User: My target is prefoldin subunit 4 from Agaricomycetes, possibly a single domain of it: MNNMRMLAEEEENDDGTEVTWEDQQRINTFSKLNTRLKSIEERLEELKQEKEALDDLSTELELTDEDDSVLYKIGESFLHLPQPRAMRRLEKDQAVLSAQVLELSAGAEQCEKEMKELKVTLYARFGRAINLDE

My starting binder is this nanobody: QVQLQESGGGLVQPGGSLRLSCAASGLIFSDYRMSWYRQAPGKERELVATTSSSGKKIQYADSVKGRFTISRDNAKNTVSLQMNSLKPEDTAVYYCNLAEIVGYIVNYYWGQGTQVTVSS

Co-folded model of the target and the binder:
């Protein structure tokens, strides 16, 4: 991965700075955080699309008669539920989805914060000899 | 295959009336809510009125309340919009719409639209 690329360029620009074990650990941690962040961002995009679908369904269920049944997805199965029960399950599913979005968003923010701190340290040590933007 | 066909549009003077009709085929009509939307030139499409499958839930846009009446005839597979006290701002293409719920997916079906023009 390009975000793990290092250090040959440092030798051309180095004013006596050597790569320590601690520097290598910071680089490895940055790479792991970047991979995690990209995974979180991909999952968040999926959840946003699912959120849009549930929001559309909520709008249509509000327009559905209370004594009608709807074919609602529960797990991997579809069940006919009375409209009021489908509404309650949809509200529960929306709440679960919102909690997942909040948790992943917090994880992404933490990854970004840690990566920023590592980036500051690594750029202070190596200058432009290191590429952390990929 | 689902088909929606609007009719009843035309040119009318302010204060006049029109009755729009929408015929549906290719589905069990009584299973679906029906709506009328409209789109004026340079504006986004907006909901005008909606009726649930049985007619028990009815909603109107604020701008048409008291002037428009939505009704459905499940025996004839039609939904109608009676438009009274028409104003120039009611000028638009009016679309018939229904929604099909399949699990988490909502499929929308639209007619081709019928023009309503309110002008002196």
């Amino acid at each position: 991965m390009n975000n793990m690329r290092m250090l040959a360029e440092e030798e051309e620009n180095d004013d006596g700075t050597e790569v320590t074990w601690e520097d290598q650990q910071r680089i490895n941690t940055f790479s792991k955080l970047n991979t995690r962040l990209k995974s979180i961002e991909e999952r968040l995009e999926e959840l946003k699309q699912e959120k849009e679908a549930l929001d559309d369904l909520s709008t249509e269920l509000e327009l559905t008669d209370e004594d009608d049944s709807v074919l609602y997805k529960i797990g991997e199965s579809f069940l006919h539920l009375p409209q009021p029960r489908a509404m309650r399950r949809l509200e529960k599913d929306q709440a679960v989805l919102s909690a997942q979005v909040l948790e992943l968003s917090a994880g992404a923010e933490q990854c970004e914060k840690e990566m920023k701190e590592l980036k500051v340290t690594l750029y202070a040590r190596f200058g432009r000899a290191i590429n952390l933007d990929e | 295959q689902v088909q929606l066909q609007e009719s009843g549009g035309g040119l009318v003077q302010p204060g006049g009336s029109l009755r729009l009709s929408c015929a549906a085929s290719g589905l069990i009509f009584s299973d679906y809510r029906m709506s009328w939307y409209r789109q004026a030139p340079g504006k986004e499409r907006e909901l005008v009125a909606t009726t649930s499958s049985s007619g028990k839930k009815i909603q109107y846009a604020d701008s048409v309340k008291g002037r428009f009446t939505i009704s459905r005839d499940n025996a004839k597979n039609t939904v109608s919009l009676q438009m009274n006290s028409l104003k120039p701002e009611d000028t638009a293409v009016y679309y018939c719409n229904l929604a099909e719920i399949v699990g988490y997916i909502v499929n929308y079906y639209w007619g081709q639209g019928t023009q309503v023009t309110v002008s002196s």

How does it sit on the target?

Expert: All structures and binding changes here come from computer prediction, not laboratory measurement. Numbering runs sequentially along each chain, without an antibody scheme.

The binder's CDR2 meets an acidic target loop: S52, S53 and S54 hydrogen-bond to target D65, while K56 and K57 form salt bridges with target D67 and E66, respectively. R33 in CDR1 pairs with E60 on a target helix. In CDR3, A99, I101, V106 and Y108 lie against that helix, and Y104 reaches target L54, Y72, K73 and D93.

User: Judge the V106N mutant: does binding to the target drop?

Expert: Yes, predicted binding drops. The binder's V106 rests against D56, L57 and E60 of the target helix. Asparagine is similar in size but polar, so it probably suits the leucine and the neighbouring side-chain carbons less well. The mutant has no reliable pose to confirm this. The starting design remains the baseline.

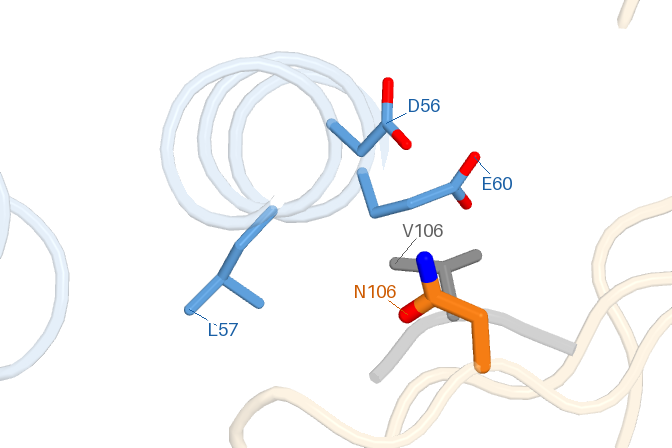
V106N beside target D56, L57 and E60, with the old side chain gray, the new one orange and target residues blue. Dashes in these pictures mark polar contacts in a single prediction; some don't hold up in repeat predictions, and the text doesn't count them.

User: Do R33D and S52K together weaken or strengthen the binder's grip?

Expert: They weaken it greatly in the prediction. R33D puts a negative charge where arginine pairs with target E60, and S52K replaces a small hydrogen-bond partner of target D65 with a long chain. Repulsion and crowding are both plausible, but the mutant cannot be placed with confidence, and neither mutation is tested alone. Both are dropped.

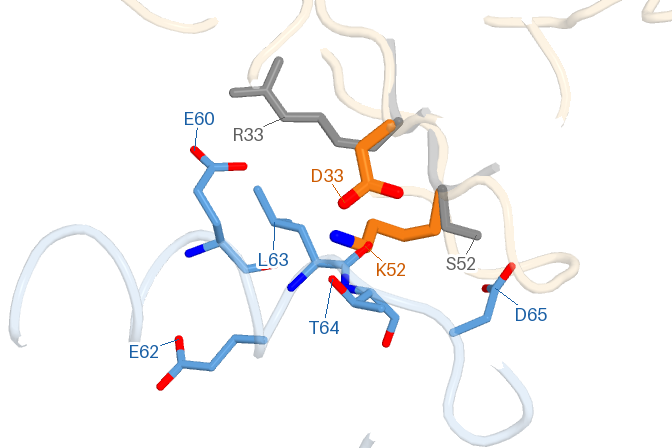
R33D and S52K laid onto the earlier design's pose, near target E60, L63 and D65.

User: Would K56R be preferred over the baseline for engaging the target?

Expert: No, neither is predicted to bind better. Lysine and arginine at this CDR2 position both form a salt bridge with target D67, so either positive side chain seems to serve. The baseline keeps lysine.

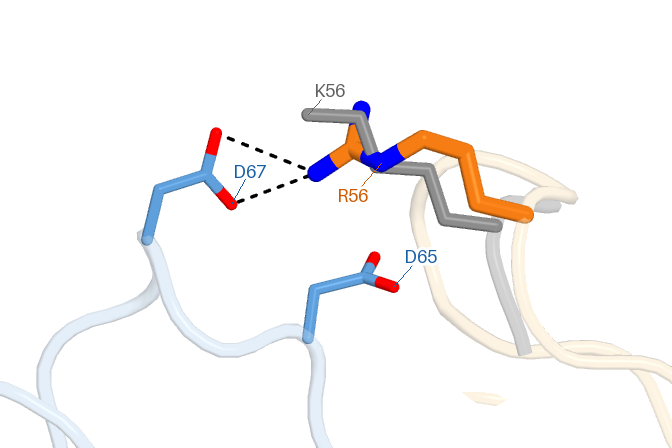
K56R with target D65 and D67.

User: Does V106P outperform the baseline at binding?

Expert: No, it is predicted to underperform. Proline is nonpolar, but its ring restricts the backbone and removes an amide hydrogen. That may distort CDR3 where valine fits against target D56, L57 and E60, though the mutant's placement is too uncertain to tell. Valine stays.

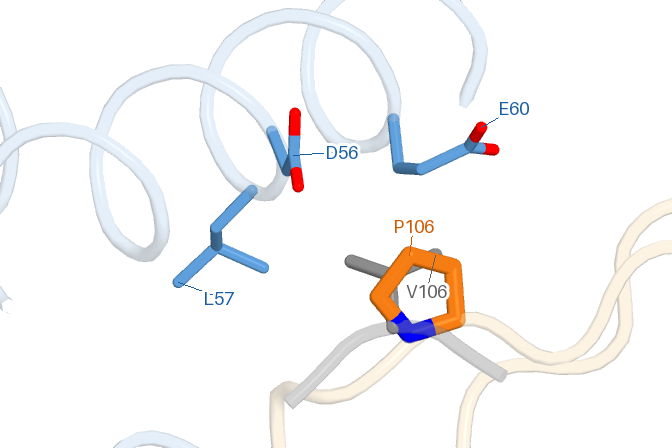
V106P with target D56, L57 and E60.

User: Is K56H with G103L worth synthesizing if my goal is tighter binding?

Expert: No, it is expected to bind worse. Histidine is mostly uncharged, making it a poor substitute in the salt bridge to target D67. G103 in CDR3 only grazes target L57, L71 and F78, and leucine there adds bulk while limiting backbone flexibility. Either mutation could be responsible, and no dependable pose emerges. Neither is kept.

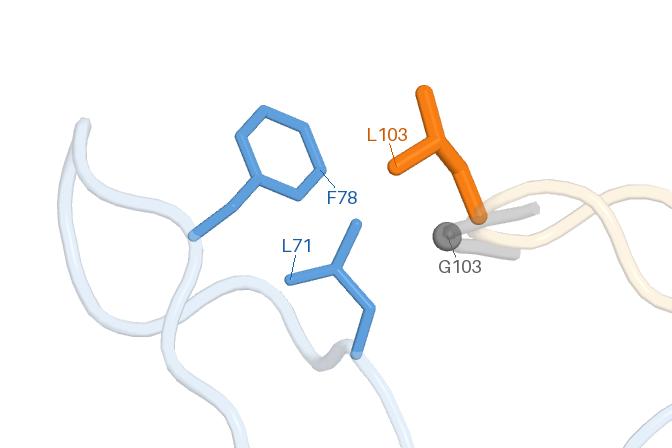
G103L with target L71 and F78.

User: Is the mutant with R33I and V106A a stronger or weaker binder than the baseline?

Expert: Much weaker, by prediction. Isoleucine cannot make the salt bridge from CDR1 to target E60, and alanine offers less surface than valine to target D56, L57 and E60. The pair probably loosens the hold on the same helix from both loops, although the new contacts are unresolved. The baseline stands.

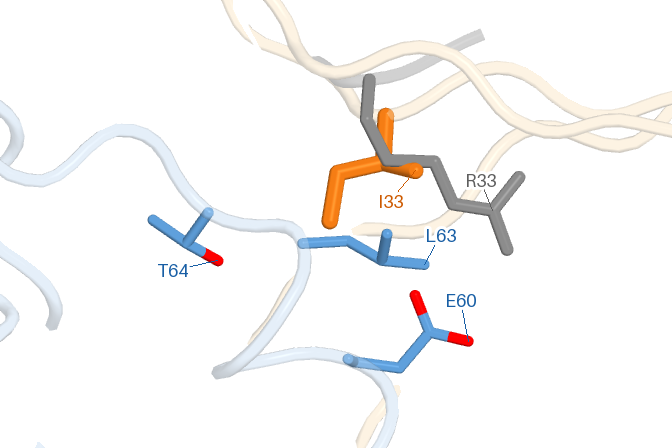
R33I with target E60, L63 and T64.

User: Judge G103V with Y108E: does binding drop?

Expert: Yes, computed binding drops sharply. The binder's Y108 lies against target E60 and hydrogen-bonds to it, so glutamate there would bring like charges together. Branched valine may also strain a CDR3 turn that glycine permits. With no trustworthy pose, both explanations are inferences. Neither mutation carries forward.

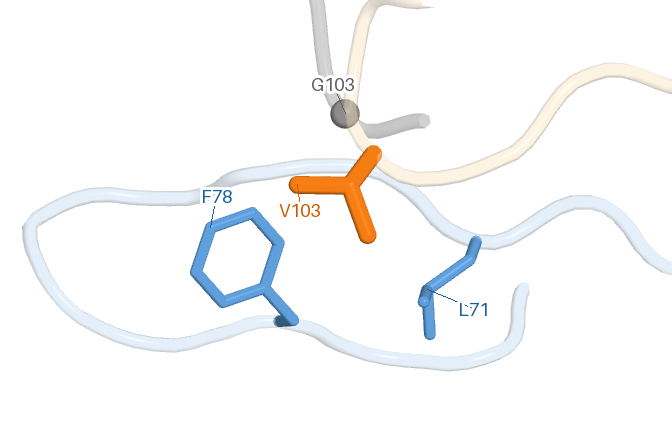
G103V with target L71 and F78.

User: Do S52M and K56N weaken or strengthen the grip?

Expert: They weaken the predicted grip considerably. Methionine lacks the hydroxyl that bonds to target D65, and asparagine lacks the charge that pairs with target D67. CDR2 plausibly becomes a poorer match for the acidic loop, but the mutant settles into no convincing position. The baseline is unchanged.

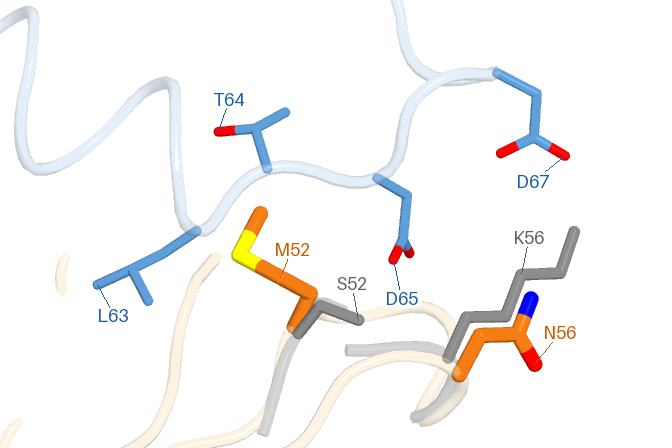
S52M and K56N laid onto the earlier design's pose, near target L63, T64, D65 and D67.

User: Would S52F with S54P be preferred over the baseline?

Expert: No, the baseline is predicted to bind far better, and it stays. Both binder serines hydrogen-bond to target D65, with S54 also using its backbone. Phenylalanine is bulky and has no hydroxyl, while proline has neither a hydroxyl nor a backbone amide hydrogen. The polar cradle around the aspartate is probably lost, though the mutant's pose is uncertain.

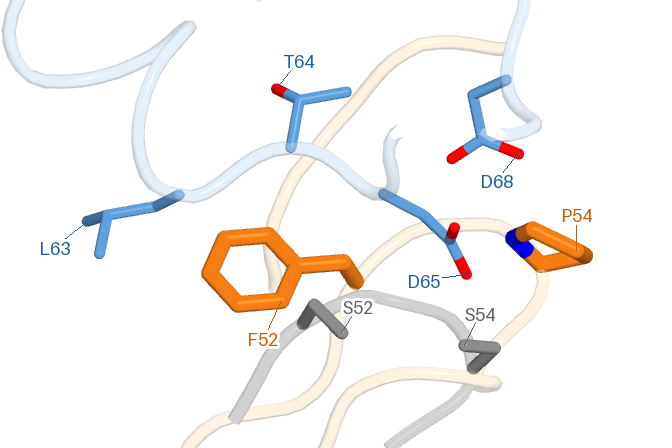
S52F and S54P with target L63, T64, D65 and D68.

User: Does Y108K outperform the baseline?

Expert: No, they perform alike in the prediction. Tyrosine's hydrogen bond and packing with target E60 give way to a glancing contact from lysine. The ring therefore seems dispensable, or a positive charge near this acidic helix makes up for it. The baseline keeps tyrosine.

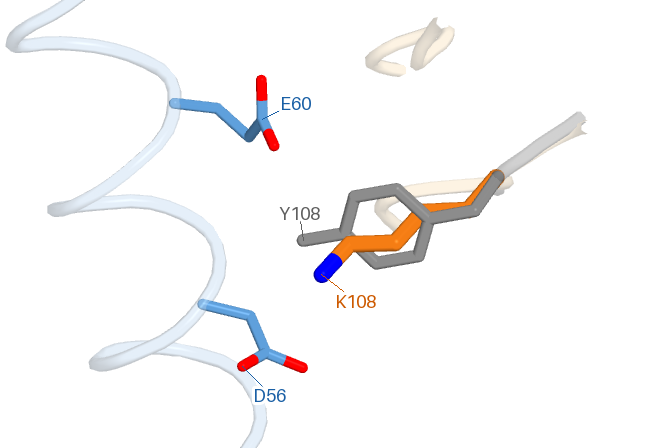
Y108K with target D56 and E60.

User: Is S52G with S53I worth making for tighter binding?

Expert: No, it is predicted to bind worse. In CDR2, S52 hydrogen-bonds to target D65, and S53 to target D65 and D68. Neither replacement has a hydroxyl, and glycine may also loosen the loop. No firm pose shows which effect matters, and both serines remain.

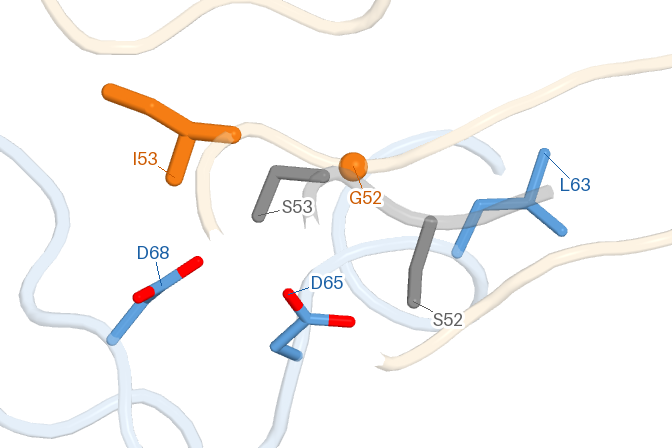
S52G and S53I with target L63, D65 and D68.

User: Is Y104L a stronger or weaker binder than the baseline?

Expert: Stronger, as modelled. Leucine at this CDR3 position keeps tyrosine's packing against target L54, Y72 and K73, but gives up the hydrogen bonds to target D93 and the K73 backbone. The salt bridge from binder K57 to target E66 also disappears. Those losses do not explain a gain; perhaps a smaller nonpolar side chain simply fits this patch better. The Y104L mutant becomes the baseline.

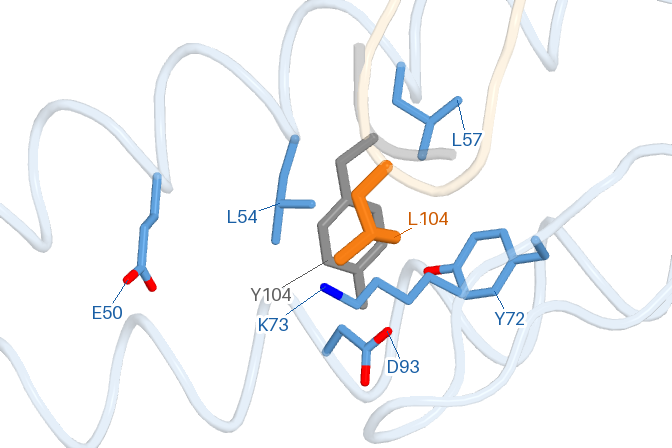
Y104L with target L54, L57, Y72, K73 and D93.

User: Judge G103M with L104W: does binding drop?

Expert: Yes, it is predicted to drop. In the baseline, binder G103 now makes a backbone-to-backbone hydrogen bond with target L71. Methionine trades that for contact with target F78. Tryptophan keeps target Y72 and K73 but leaves L54 for L57 and F78, while binder V106 loses its contact with target L57. The added bulk seems to disturb the fit of CDR3, so neither mutation is kept.

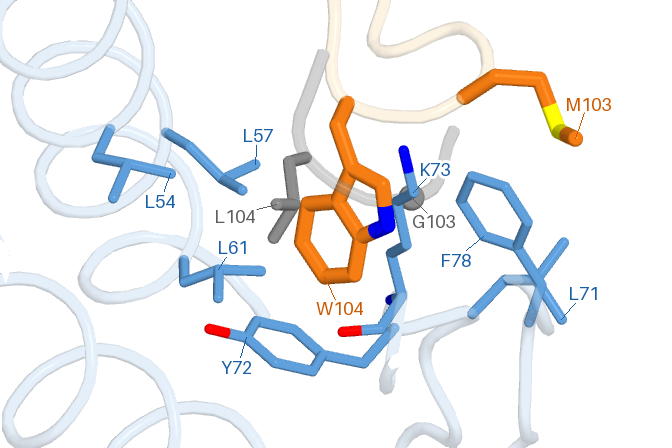
G103M and L104W with target L54, L57, L71, Y72, K73 and F78.

User: Does I101T weaken or strengthen the grip?

Expert: It weakens the modelled grip. I101 in CDR3 spans the target's helix and strand, touching L57, E60 and V70. The smaller, more polar threonine only brushes the helix. Binder L104 gains contact with target L57, but binder G103 loses its bond to target L71, and binder Q59 leaves target L63. Isoleucine's nonpolar bulk probably helps seat the whole loop, and it stays.

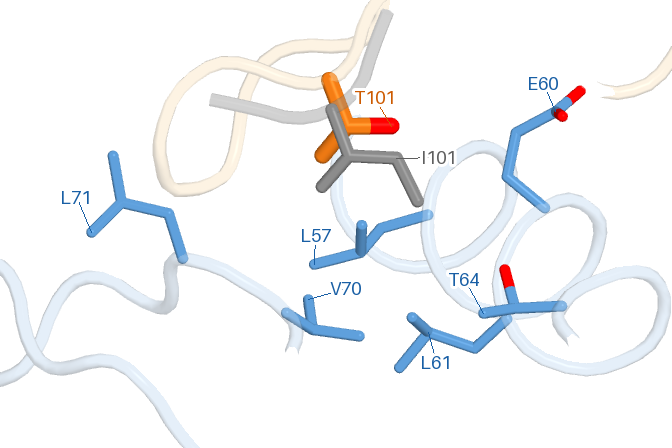
I101T with target L57, E60, L61, V70 and L71.

User: Would F29Y with K56R be preferred over the baseline?

Expert: Yes, it is predicted to bind better. F29 in CDR1 has no consistent target contact, whereas tyrosine lies against target L71. Binder R56 keeps the salt bridge to target D67, without lysine's packing on D65. Nearby, binder S30 gains a hydrogen bond to the target L71 backbone, and binder D31 meets target D68 despite their like charges. Binder S53 loses its bonds to target D65 and D68, and binder T50 leaves target L63.

Since K56R alone makes little difference in the starting design, F29Y is the likelier cause, perhaps by drawing CDR1 onto the strand. Both join the baseline.

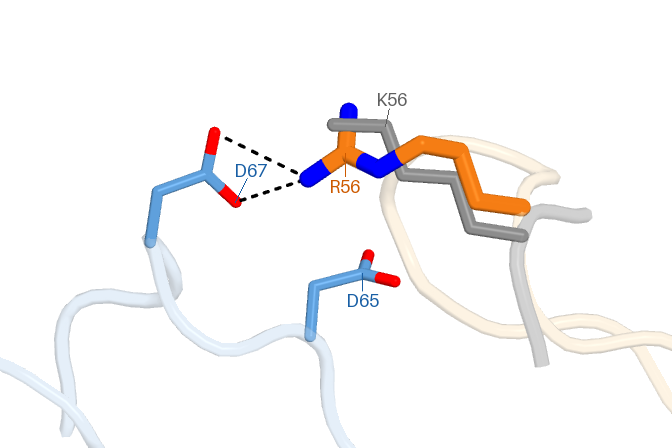
K56R beside target D65 and D67.

User: Does S30R with A99I outperform the baseline?

Expert: No, its predicted binding is worse. Binder S30 touches target V70 and bonds to the L71 backbone, while arginine merely skims target H80. In CDR3, isoleucine makes as little contact with target E60 as alanine does. Binder S53 regains its bonds and binder L104 reaches target L57, but binder D31 loses its backbone pairing with target S69, and binder I101 leaves target V70. A looser hold on the strand may outweigh the gains. Both mutations are dropped.

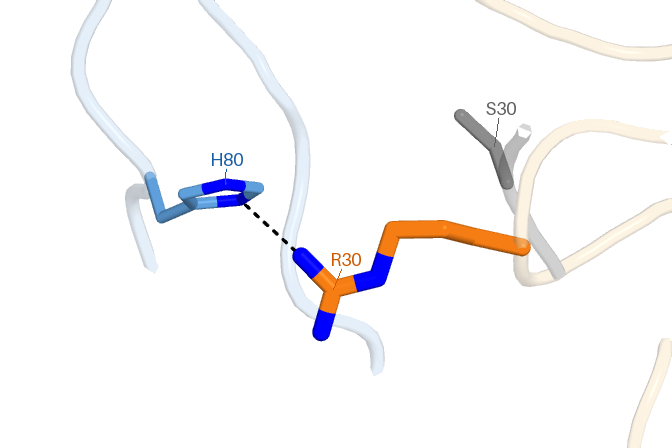
S30R near target H80, with the old binder laid onto the new pose.

User: Is S53F with Y108R worth synthesizing for tighter binding?

Expert: Yes, likely so, since predicted binding improves. Binder Y108 only grazes target E60 in this baseline, whereas arginine forms salt bridges with target D56 and E60. With S53F, that position's backbone hydrogen bond moves from target D65 to D68. Binder S54 makes the same backbone switch and presses against target D65, which gains a salt bridge from binder R56 and loses its bond to binder S52. Better charge matching and a resettled CDR2 may both contribute. This mutant becomes the baseline.

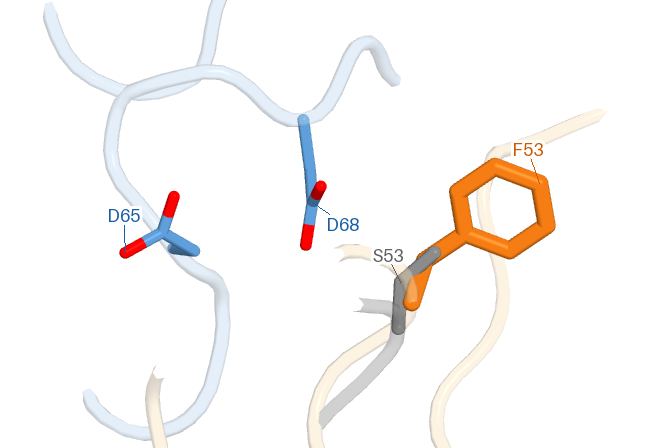
S53F with target D65 and D68.

User: Is D31H with V106R stronger or weaker than the baseline?

Expert: Far weaker, according to the prediction. Histidine removes the like-charge pairing with target D68 and hydrogen-bonds to it, but loses aspartate's packing and backbone bonds with target S69. Binder R106 forms salt bridges with target D56 and E60, yet gives up valine's contact with target L57, while binder R108 loses its bridge to target D56. The arginines may be competing, and the new polar contacts apparently cannot replace strand pairing and nonpolar packing. The baseline stands.

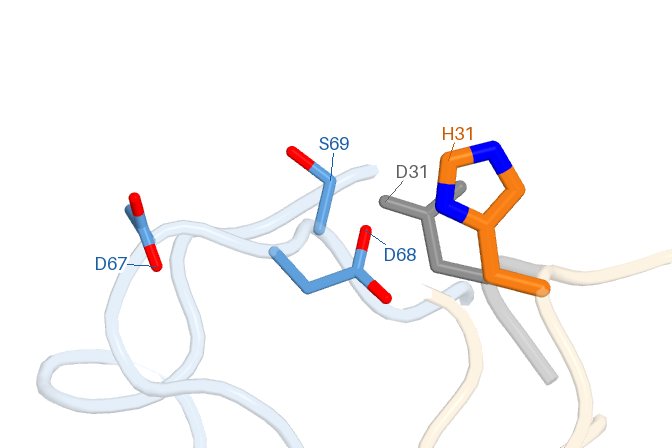
D31H with target D67, D68 and S69.

User: Which design comes out best overall?

Expert: The one carrying F29Y, S53F, K56R, Y104L and Y108R, which has a confidently modelled interface and is predicted to bind far better than the start: QVQLQESGGGLVQPGGSLRLSCAASGLIYSDYRMSWYRQAPGKERELVATTSFSGRKIQYADSVKGRFTISRDNAKNTVSLQMNSLKPEDTAVYYCNLAEIVGLIVNRYWGQGTQVTVSS

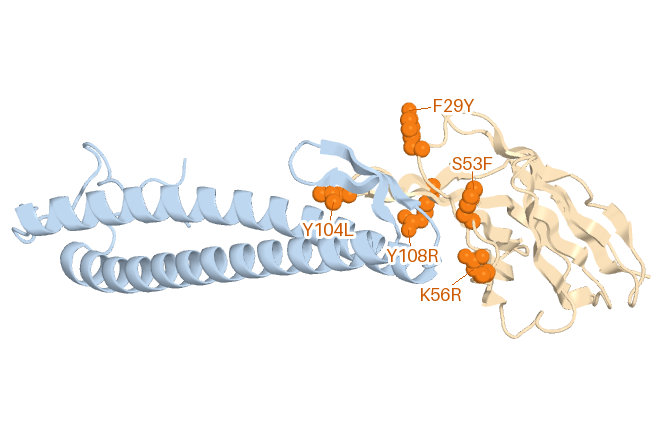
The whole final complex, with the target pale blue, the binder pale orange and side chains that differ from the start as orange spheres.

User: What does this target want from a binder?

Expert: The predictions favor a compact nonpolar centre in CDR3: I101 and V106 against the target helix around L57, and L104 against target L54, Y72 and K73. Beside it, the binder's S30, D31 and G103 hydrogen-bond to the backbone of the target strand between S69 and K73, with binder Y29 resting on target L71.

Around that centre, they favor positive charges and hydrogen-bond donors. Binder R33 and R108 face the acidic helix, while binder S54, R56 and K57 hold the acidic loop. Binder position 53 accepts phenylalanine and bonds through its backbone.

They disfavor threonine at binder position 101 and asparagine or proline at 106. On evidence from paired mutations only, they also disfavor replacing the binder's R33 or S52, enlarging G103, removing the charge at 56 or putting an acid at 108. An added salt bridge or a larger side chain appears to be a poor trade when it costs backbone bonds to the target strand.